Target, a DUF1801 domain-containing protein from an unclassified Psychrosphaera: MQYDVNTPEHYVAALEDDWRKEKLLLLQQKILEMAPETELSINYKMLCFKINDIVMCHLNAQKNTVSLYVGNISKVDPTGQLLKGYNLGKGCIRLSKTKSITNENFTSFLTKMVTMGRSGIDLSC

Starting minibinder: MSRRDELTRRQLAFAQSIIADAREDAMETAKQRGEEGTEGEIEEAEEEAQELAEIVLEELRRL

Folding the sequences together gives this model.
């Protein structure tokens, strides 16, 4: 269920204290550590990550998943090897409670996503 | 294309991608939950997908 929030601080405050909050905050931390210049805001009632005013991705805690909306995942992971075993939409990664975000391949995916976003590469399609 | 036009195009493309994935997620959840027999979970997934789509569509109208 979407929270009626307008700032990242309000978004985090609205989250229930469960696995979704934990996973969302760890993802946020990993992205911000990879790119400290990232501006965090709210778009579509989701967390929105921008670098140089360019939207890179959106992140949302949903009823059964923590979903990372990347856009064109295939530009980041053209072989599919980094996200093998993950539940993918056409432009998002749907993370269940038990799905790791700290393993080497997922971390490599995030690193490439951030590198491409920092370079201004269009991930939206 | 100007920088403003390019950023607006990217916003539209992101919005369309989010709507498409939210709708697909609801359909996949409905299939899985139907096999497991929980009507309440199916309704929750459909409601979530509809809420996300409405939020994104409302914001698109302001572009």
């Amino acid at each position: 269920m979407q929270y009626d929030v307008n700032t990242p601080e309000h978004y985090v405050a609205a989250l229930e204290d469960d696995w979704r909050k934990e996973k969302l905050l760890l993802l946020q931390q990993k992205i911000l550590e990879m790119a400290p210049e990232t501006e965090l805001s709210i778009n579509y009632k989701m967390l929105c990550f921008k670098i140089n005013d360019i939207v890179m991705c959106h992140l949302n805690a949903q009823k059964n998943t923590v979903s990372l909306y990347v856009g064109n995942i295939s530009k980041v992971d053209p072989t599919g090897q980094l996200l093998k075993g993950y539940n993918l939409g056409k432009g998002c990664i749907r993370l269940s409670k038990t799905k790791s975000i700290t393993n080497e391949n997922f971390t490599s995916f995030l690193t490439k996503m951030v590198t491409m976003g920092r370079s201004g590469i269009d991930l939206s399609c | 294309m100007s920088r403003r036009d390019e950023l607006t195009r990217r916003q539209l493309a992101f919005a369309q991608s989010i709507i498409a994935d939210a709708r697909e997620d609801a359909m996949e959840t409905a299939k899985q939950r139907g096999e497991e027999g929980t009507e309440g979970e199916i309704e929750e997934a459909e409601e979530e997908a509809q809420e996300l789509a409405e939020i994104v569509l409302e914001e698109l109208r302001r572009l």

The site spans target strands bearing Met46, Val55, His58, Tyr69 and Arg94, and loops bearing Tyr44, Lys63 and Asp122. The binder lays its first helix across the strands and its second beside target Tyr44 and Lys63. All structures and outcomes here are computed, not measured, and may not reflect real binding.

For the binder carrying p.Asp21Glu/p.Glu59Met, predicted association is disfavored relative to the starting design, which remains the current lead. Asp21 hydrogen-bonds to the target backbone from Lys90 to Cys92, and Glu59 to that of target Tyr44. The candidate cannot be placed reliably, but a longer side chain at 21 may crowd the loop.

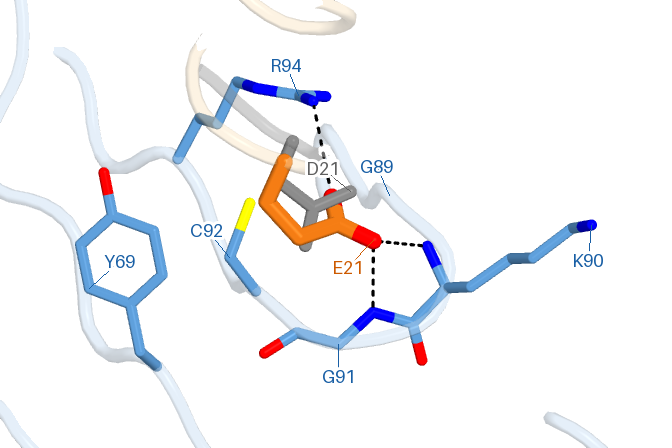
Close-up of p.Asp21Glu near target Lys90, Gly91 and Cys92, with the old side chain gray, the new one orange and target residues blue. In every panel, a dashed line is a polar contact in that particular model; the discussion ignores those that don't recur across predictions.

In silico, the affinity of p.Asp21Tyr/p.Glu48Leu declines sharply, and no dependable structure emerges. Tyrosine adds bulk by the same loop, while leucine cannot make Glu48's hydrogen bonds to the backbone of target Met1 and Lys63. Either could be responsible.

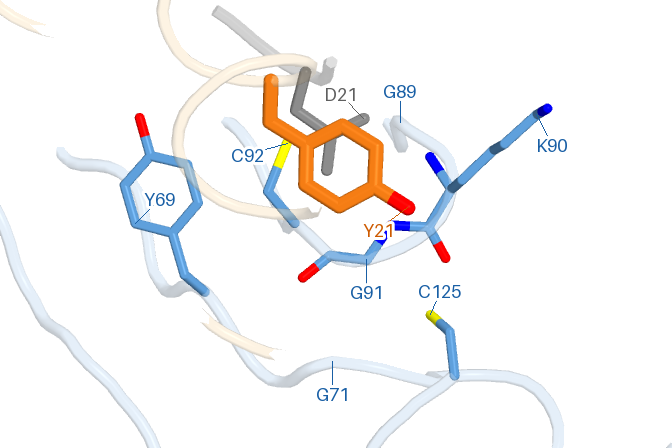
Close-up of p.Asp21Tyr near target Tyr69, Gly91 and Cys92.

Candidate p.Arg10Glu/p.Phe14Leu shows a predicted loss in affinity. Arg10 lies against target Asp122, which might repel a glutamate, and Phe14 covers target Val55, His58 and Ser124, which leucine might fit poorly. The new arrangement is too uncertain to confirm either idea.

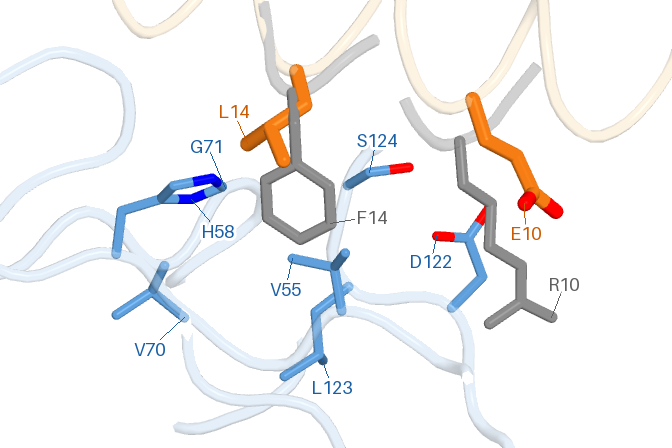
Close-up of p.Arg10Glu/p.Phe14Leu near target Val55, His58 and Asp122.

Swapped into the current lead, p.Glu51Asp/p.Glu59Asp leaves modelled binding about the same and is not retained. Shortening residue 51 gives up its hydrogen bond and packing with target Gln2, suggesting these are dispensable. Asp59 still reaches the target's Tyr44 backbone.

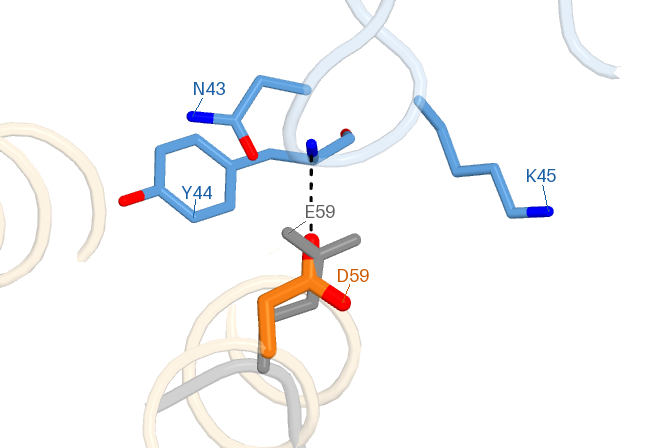
Close-up of p.Glu59Asp near target Tyr44 and Lys45.

The pair p.Ile18His/p.Glu59Met is expected to destabilize the complex. Ile18 nestles among target Tyr44, Met46, His58 and Tyr69, a largely hydrophobic patch that may not suit polar histidine. The binder's placement is unresolved, and Met59 could also contribute.

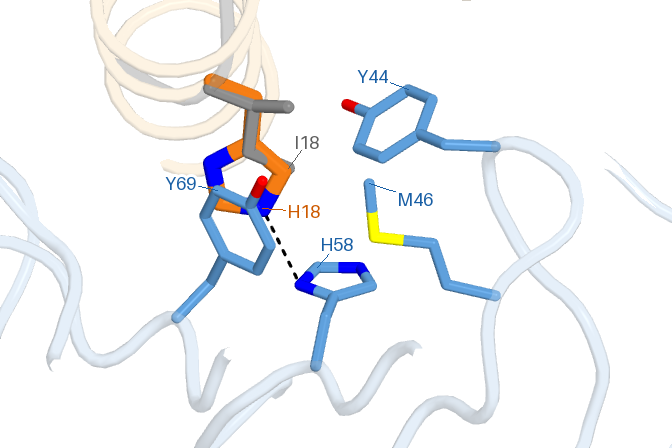
Close-up of p.Ile18His near target Tyr44, Met46, His58 and Tyr69.

With p.Glu44Leu/p.Glu59Leu, predicted association is on par with the current lead, which stays. Binder residue 44 only grazes target Lys63 in either form. Leu59 still rests on target Tyr44 without a hydrogen bond, so that bond appears optional.

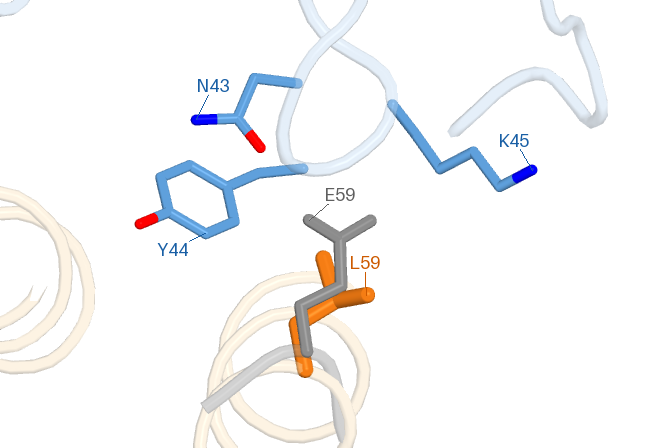
Close-up of p.Glu59Leu near target Asn43 and Tyr44.

The computed affinity of p.Phe14Ile/p.Glu44Arg declines, with no trustworthy bound structure. Isoleucine branches close to the backbone and may fit poorly where Phe14 meets target Val55 and His58. Arginine, meanwhile, could bring positive charge near target Lys63.

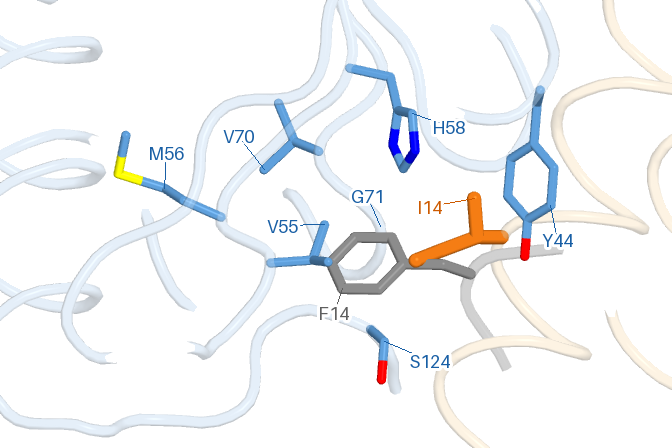
Close-up of p.Phe14Ile near target Val55, His58 and Ser124.

Candidate p.Leu12Lys/p.Glu41Asn gives a predicted gain in affinity and becomes the current lead. Neither position, one on each helix, touches the target consistently before or after, so the contacts do not explain the gain.

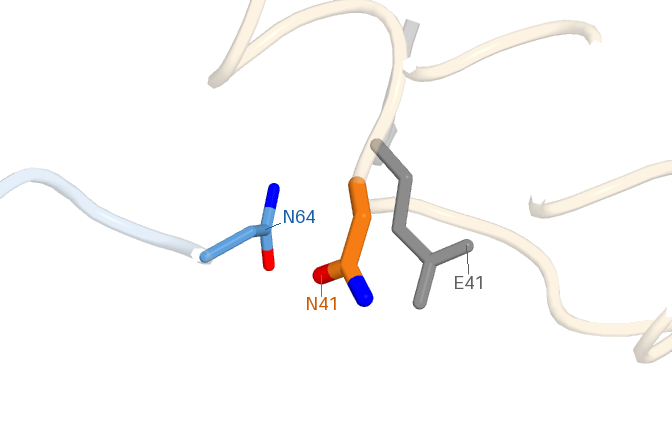
Close-up of p.Glu41Asn near target Asn64.

Introducing p.Arg10Asn/p.Phe14Met boosts modelled binding, and both substitutions are carried forward. Arg10 had hydrogen-bonded to the target's Gly120 backbone; compact, neutral Asn10 instead bonds to the target's Val55 backbone and Asp122. Flexible Met14 keeps the packing on target Val55, His58 and Ser124 and adds Met56 and Val70. A closer fit to the strands may outweigh losing binder Arg9's salt bridge to target Asp122, though the substitutions' shares are unknown.

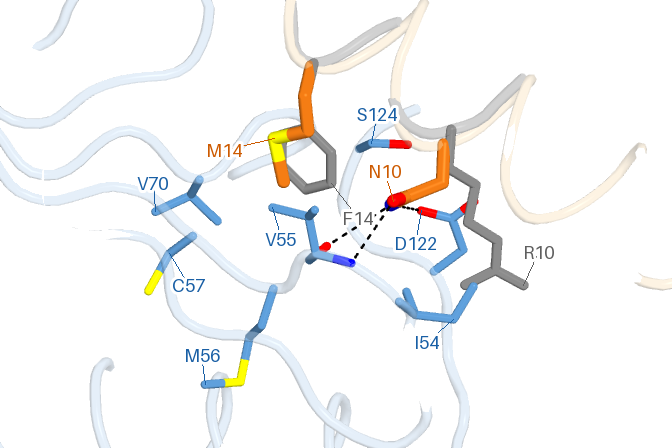
Close-up of p.Arg10Asn/p.Phe14Met near target Val55, Met56, Val70 and Asp122.

The pair p.Asn10Asp/p.Ile18Leu is predicted to destabilize the complex severely, and its geometry is uncertain. Both look conservative, yet aspartate trades a hydrogen-bond donor for a negative charge beside target Asp122. Leucine also changes the shape presented to target Tyr44 and Tyr69.

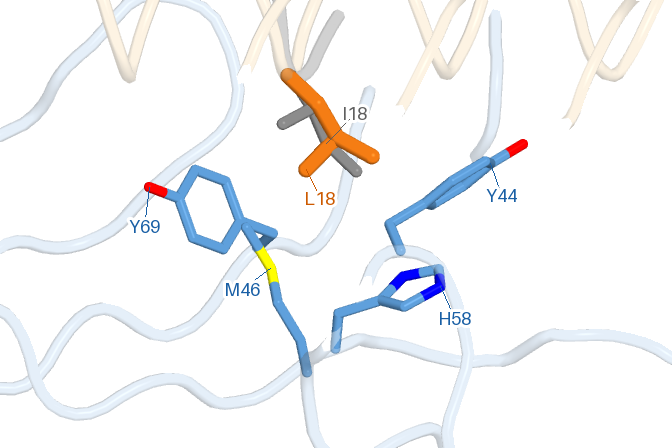
Close-up of p.Ile18Leu near target Tyr44, Met46 and Tyr69.

For p.Glu28Asp/p.Glu48Phe, computed association is strongly disfavored. Glu28 rests on target Arg94, which aspartate may not reach. Glu48 lies along target Gln62 and bonds to the Lys63 backbone, a polar setting ill matched to phenylalanine. The model settles on no clear arrangement.

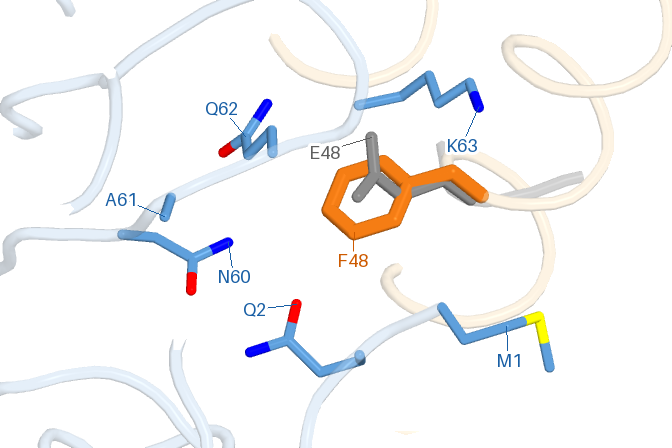
Close-up of p.Glu48Phe near target Gln62 and Lys63.

In silico, the affinity of p.Arg9Ser/p.Glu48Met falls steeply, again without a reliable structure. Arg9 now only brushes target Ser124, so suspicion falls on Glu48. Leucine, phenylalanine and methionine there all accompany large losses, suggesting that its hydrogen bond to the target's Lys63 backbone matters.

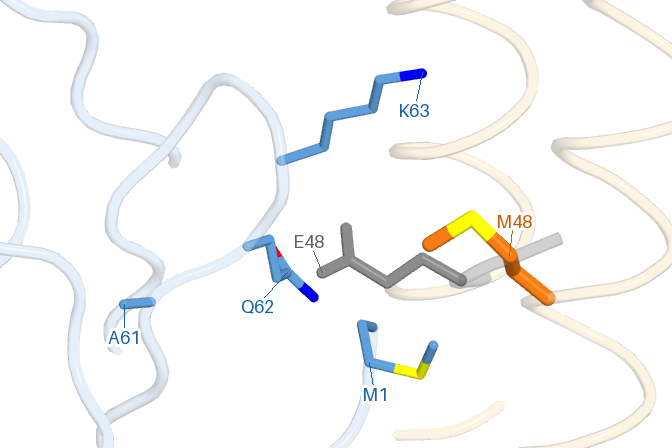
Close-up of p.Glu48Met near target Gln62 and Lys63.

Candidate p.Lys12Ile/p.Met14Tyr shows a predicted loss in affinity. Residue 12 stays clear of the target. Tyr14 gains hydrogen bonds to target His58 and Tyr69 but gives up methionine's packing on Val55 and Met56, while binder Arg3 and Leu7 lose contacts with the target's Asn52–Ile54 stretch. The rigid ring may displace the helix.

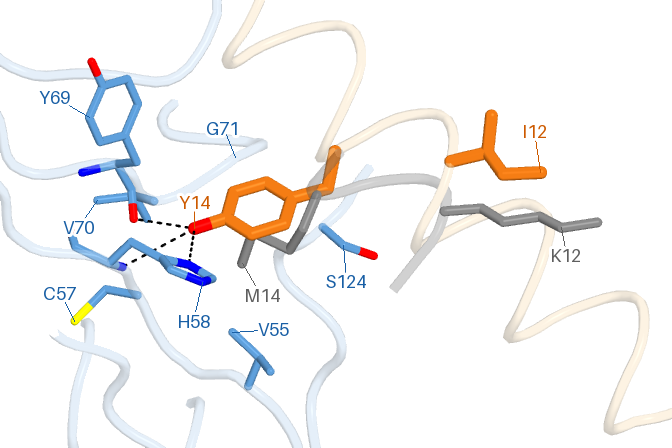
Close-up of p.Lys12Ile/p.Met14Tyr with target Val55, His58 and Tyr69.

Added to the current lead, p.Leu7Ile/p.Thr29Leu strengthens predicted binding and is kept. Ile7 retains contact with target Asp53 but loses Ile54. At the far end of the helix, Leu29 packs against target Asn64, which threonine scarcely reached. That added reach may help, but neither substitution is tested alone.

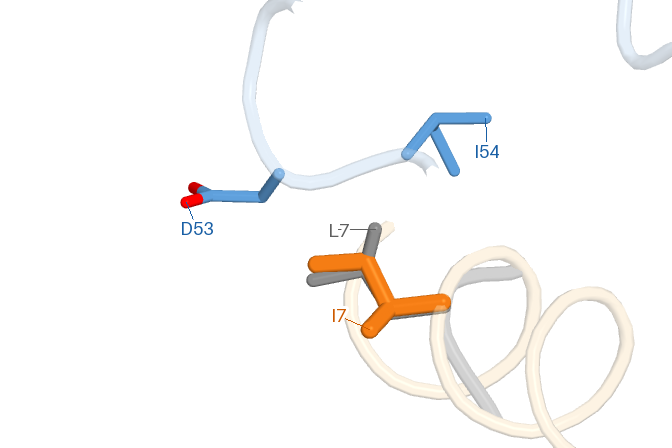
Close-up of p.Leu7Ile near target Asp53 and Ile54.

The pair p.Ile7Leu/p.Leu52Tyr is expected to destabilize the complex greatly, and the binder cannot be positioned with confidence. Earlier leads tolerated Leu7, so Tyr52 is the likelier cause. Its ring may be too large for the space where Leu52 meets target Met46.

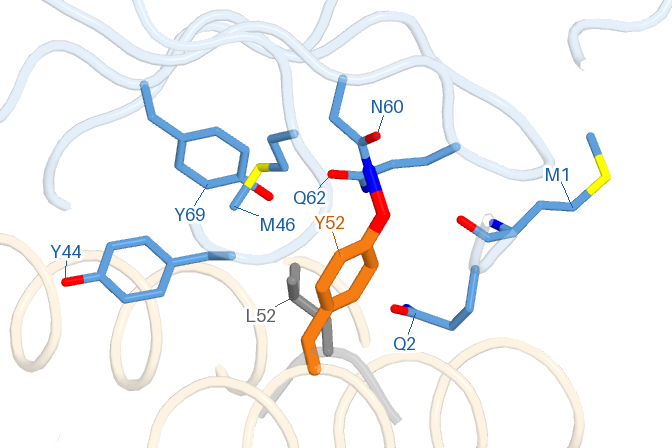
Close-up of p.Leu52Tyr near target Tyr44, Met46 and Gln62.

With p.Ala15Glu/p.Asp25Lys, predicted association is heavily disfavored. Glu15 packs and hydrogen-bonds with target Tyr44, which alanine hardly touched, and Lys25 bonds to target Gln62. However, Asp25's salt bridge to target Arg94 gives way to neighboring positive charges, and binder Asp21 shifts from target Lys90 toward Arg94. The charge reversal plausibly outweighs the new bonds.

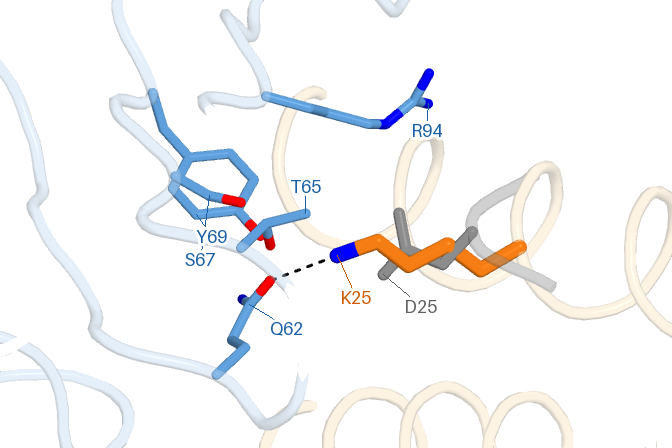
Close-up of p.Asp25Lys near target Gln62 and Arg94.

The modelled affinity of p.Met14Arg/p.Ser17Ile declines. Arg14 hydrogen-bonds to target Val55, Val70 and Ser124 but loses methionine's packing on His58 and Val70. Ile17 reaches target Lys90, where serine only skimmed nearby glycines. Binder Asn10 loses its bond to the target's Val55 backbone, so the new contacts may come at the expense of the existing fit.

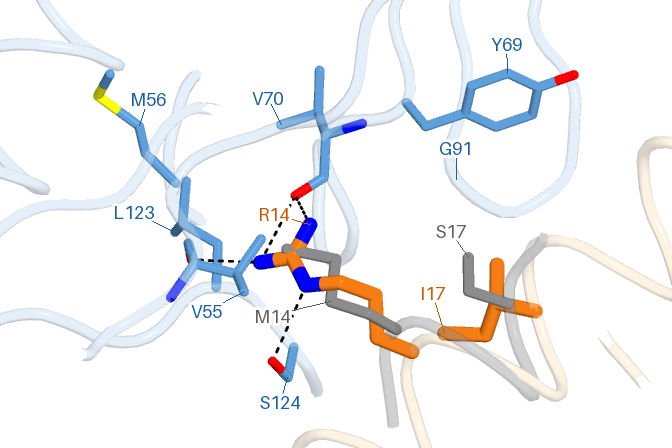
Close-up of p.Met14Arg/p.Ser17Ile near target Val55, Val70 and Ser124.

Candidate p.Asp21Ala/p.Glu59Lys gives a predicted gain in affinity and becomes the current lead. Ala21 abandons aspartate's backbone hydrogen bonds and tucks against target Tyr69 and Cys92, while Lys59 keeps packing on target Tyr44. Binder Glu24 gains a salt bridge to target Arg94, although Leu29 loses target Asn64. Given the losses with glutamate and tyrosine at 21, a small residue may let the helix settle better, but Lys59 could share the credit.

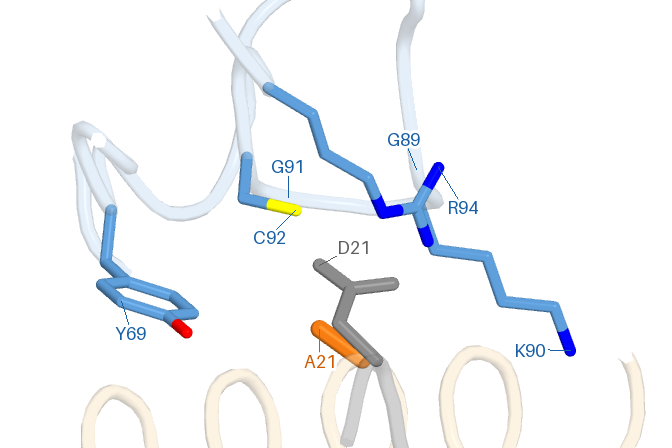
Close-up of p.Asp21Ala near target Tyr69, Cys92 and Arg94.

This candidate is the best overall, with a confidently modelled interface and far better predicted binding than the start. It carries p.Leu7Ile/p.Arg10Asn/p.Leu12Lys/p.Phe14Met/p.Asp21Ala/p.Thr29Leu/p.Glu41Asn/p.Glu59Lys.

Final sequence: MSRRDEITRNQKAMAQSIIAAAREDAMELAKQRGEEGTEGNIEEAEEEAQELAEIVLEKLRRL

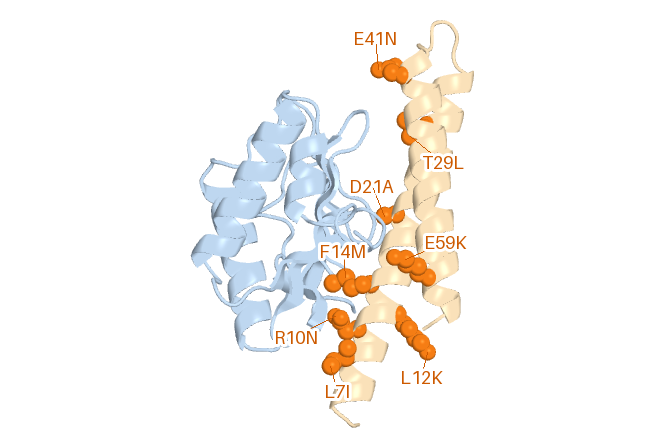
The final complex, with the target pale blue, the binder pale orange and side chains that differ from the start as orange spheres.

Because substitutions came in pairs, preferences at single positions are inferences. On the first helix, the predictions favor neutral, hydrogen-bonding Asn10 by target Val55 and Asp122, flexible Met14 over target Val55 and Val70, and Ile18 in the patch around target Tyr44 and Tyr69. They also favor small Ala21 beside target Cys92, and acids at 24 and 25 facing target Arg94. On the second helix, they favor Glu48 at the target's Lys63 backbone and Leu52 against target Met46, while 59 accepts varied side chains on target Tyr44.

They disfavor acids at 10, branched aliphatic residues, tyrosine or arginine at 14, larger residues at 21 and 52, positive charge at 25 and hydrophobic replacements at 48. Extra hydrogen bonds alone do not improve predicted binding when packing or charge pairing suffers.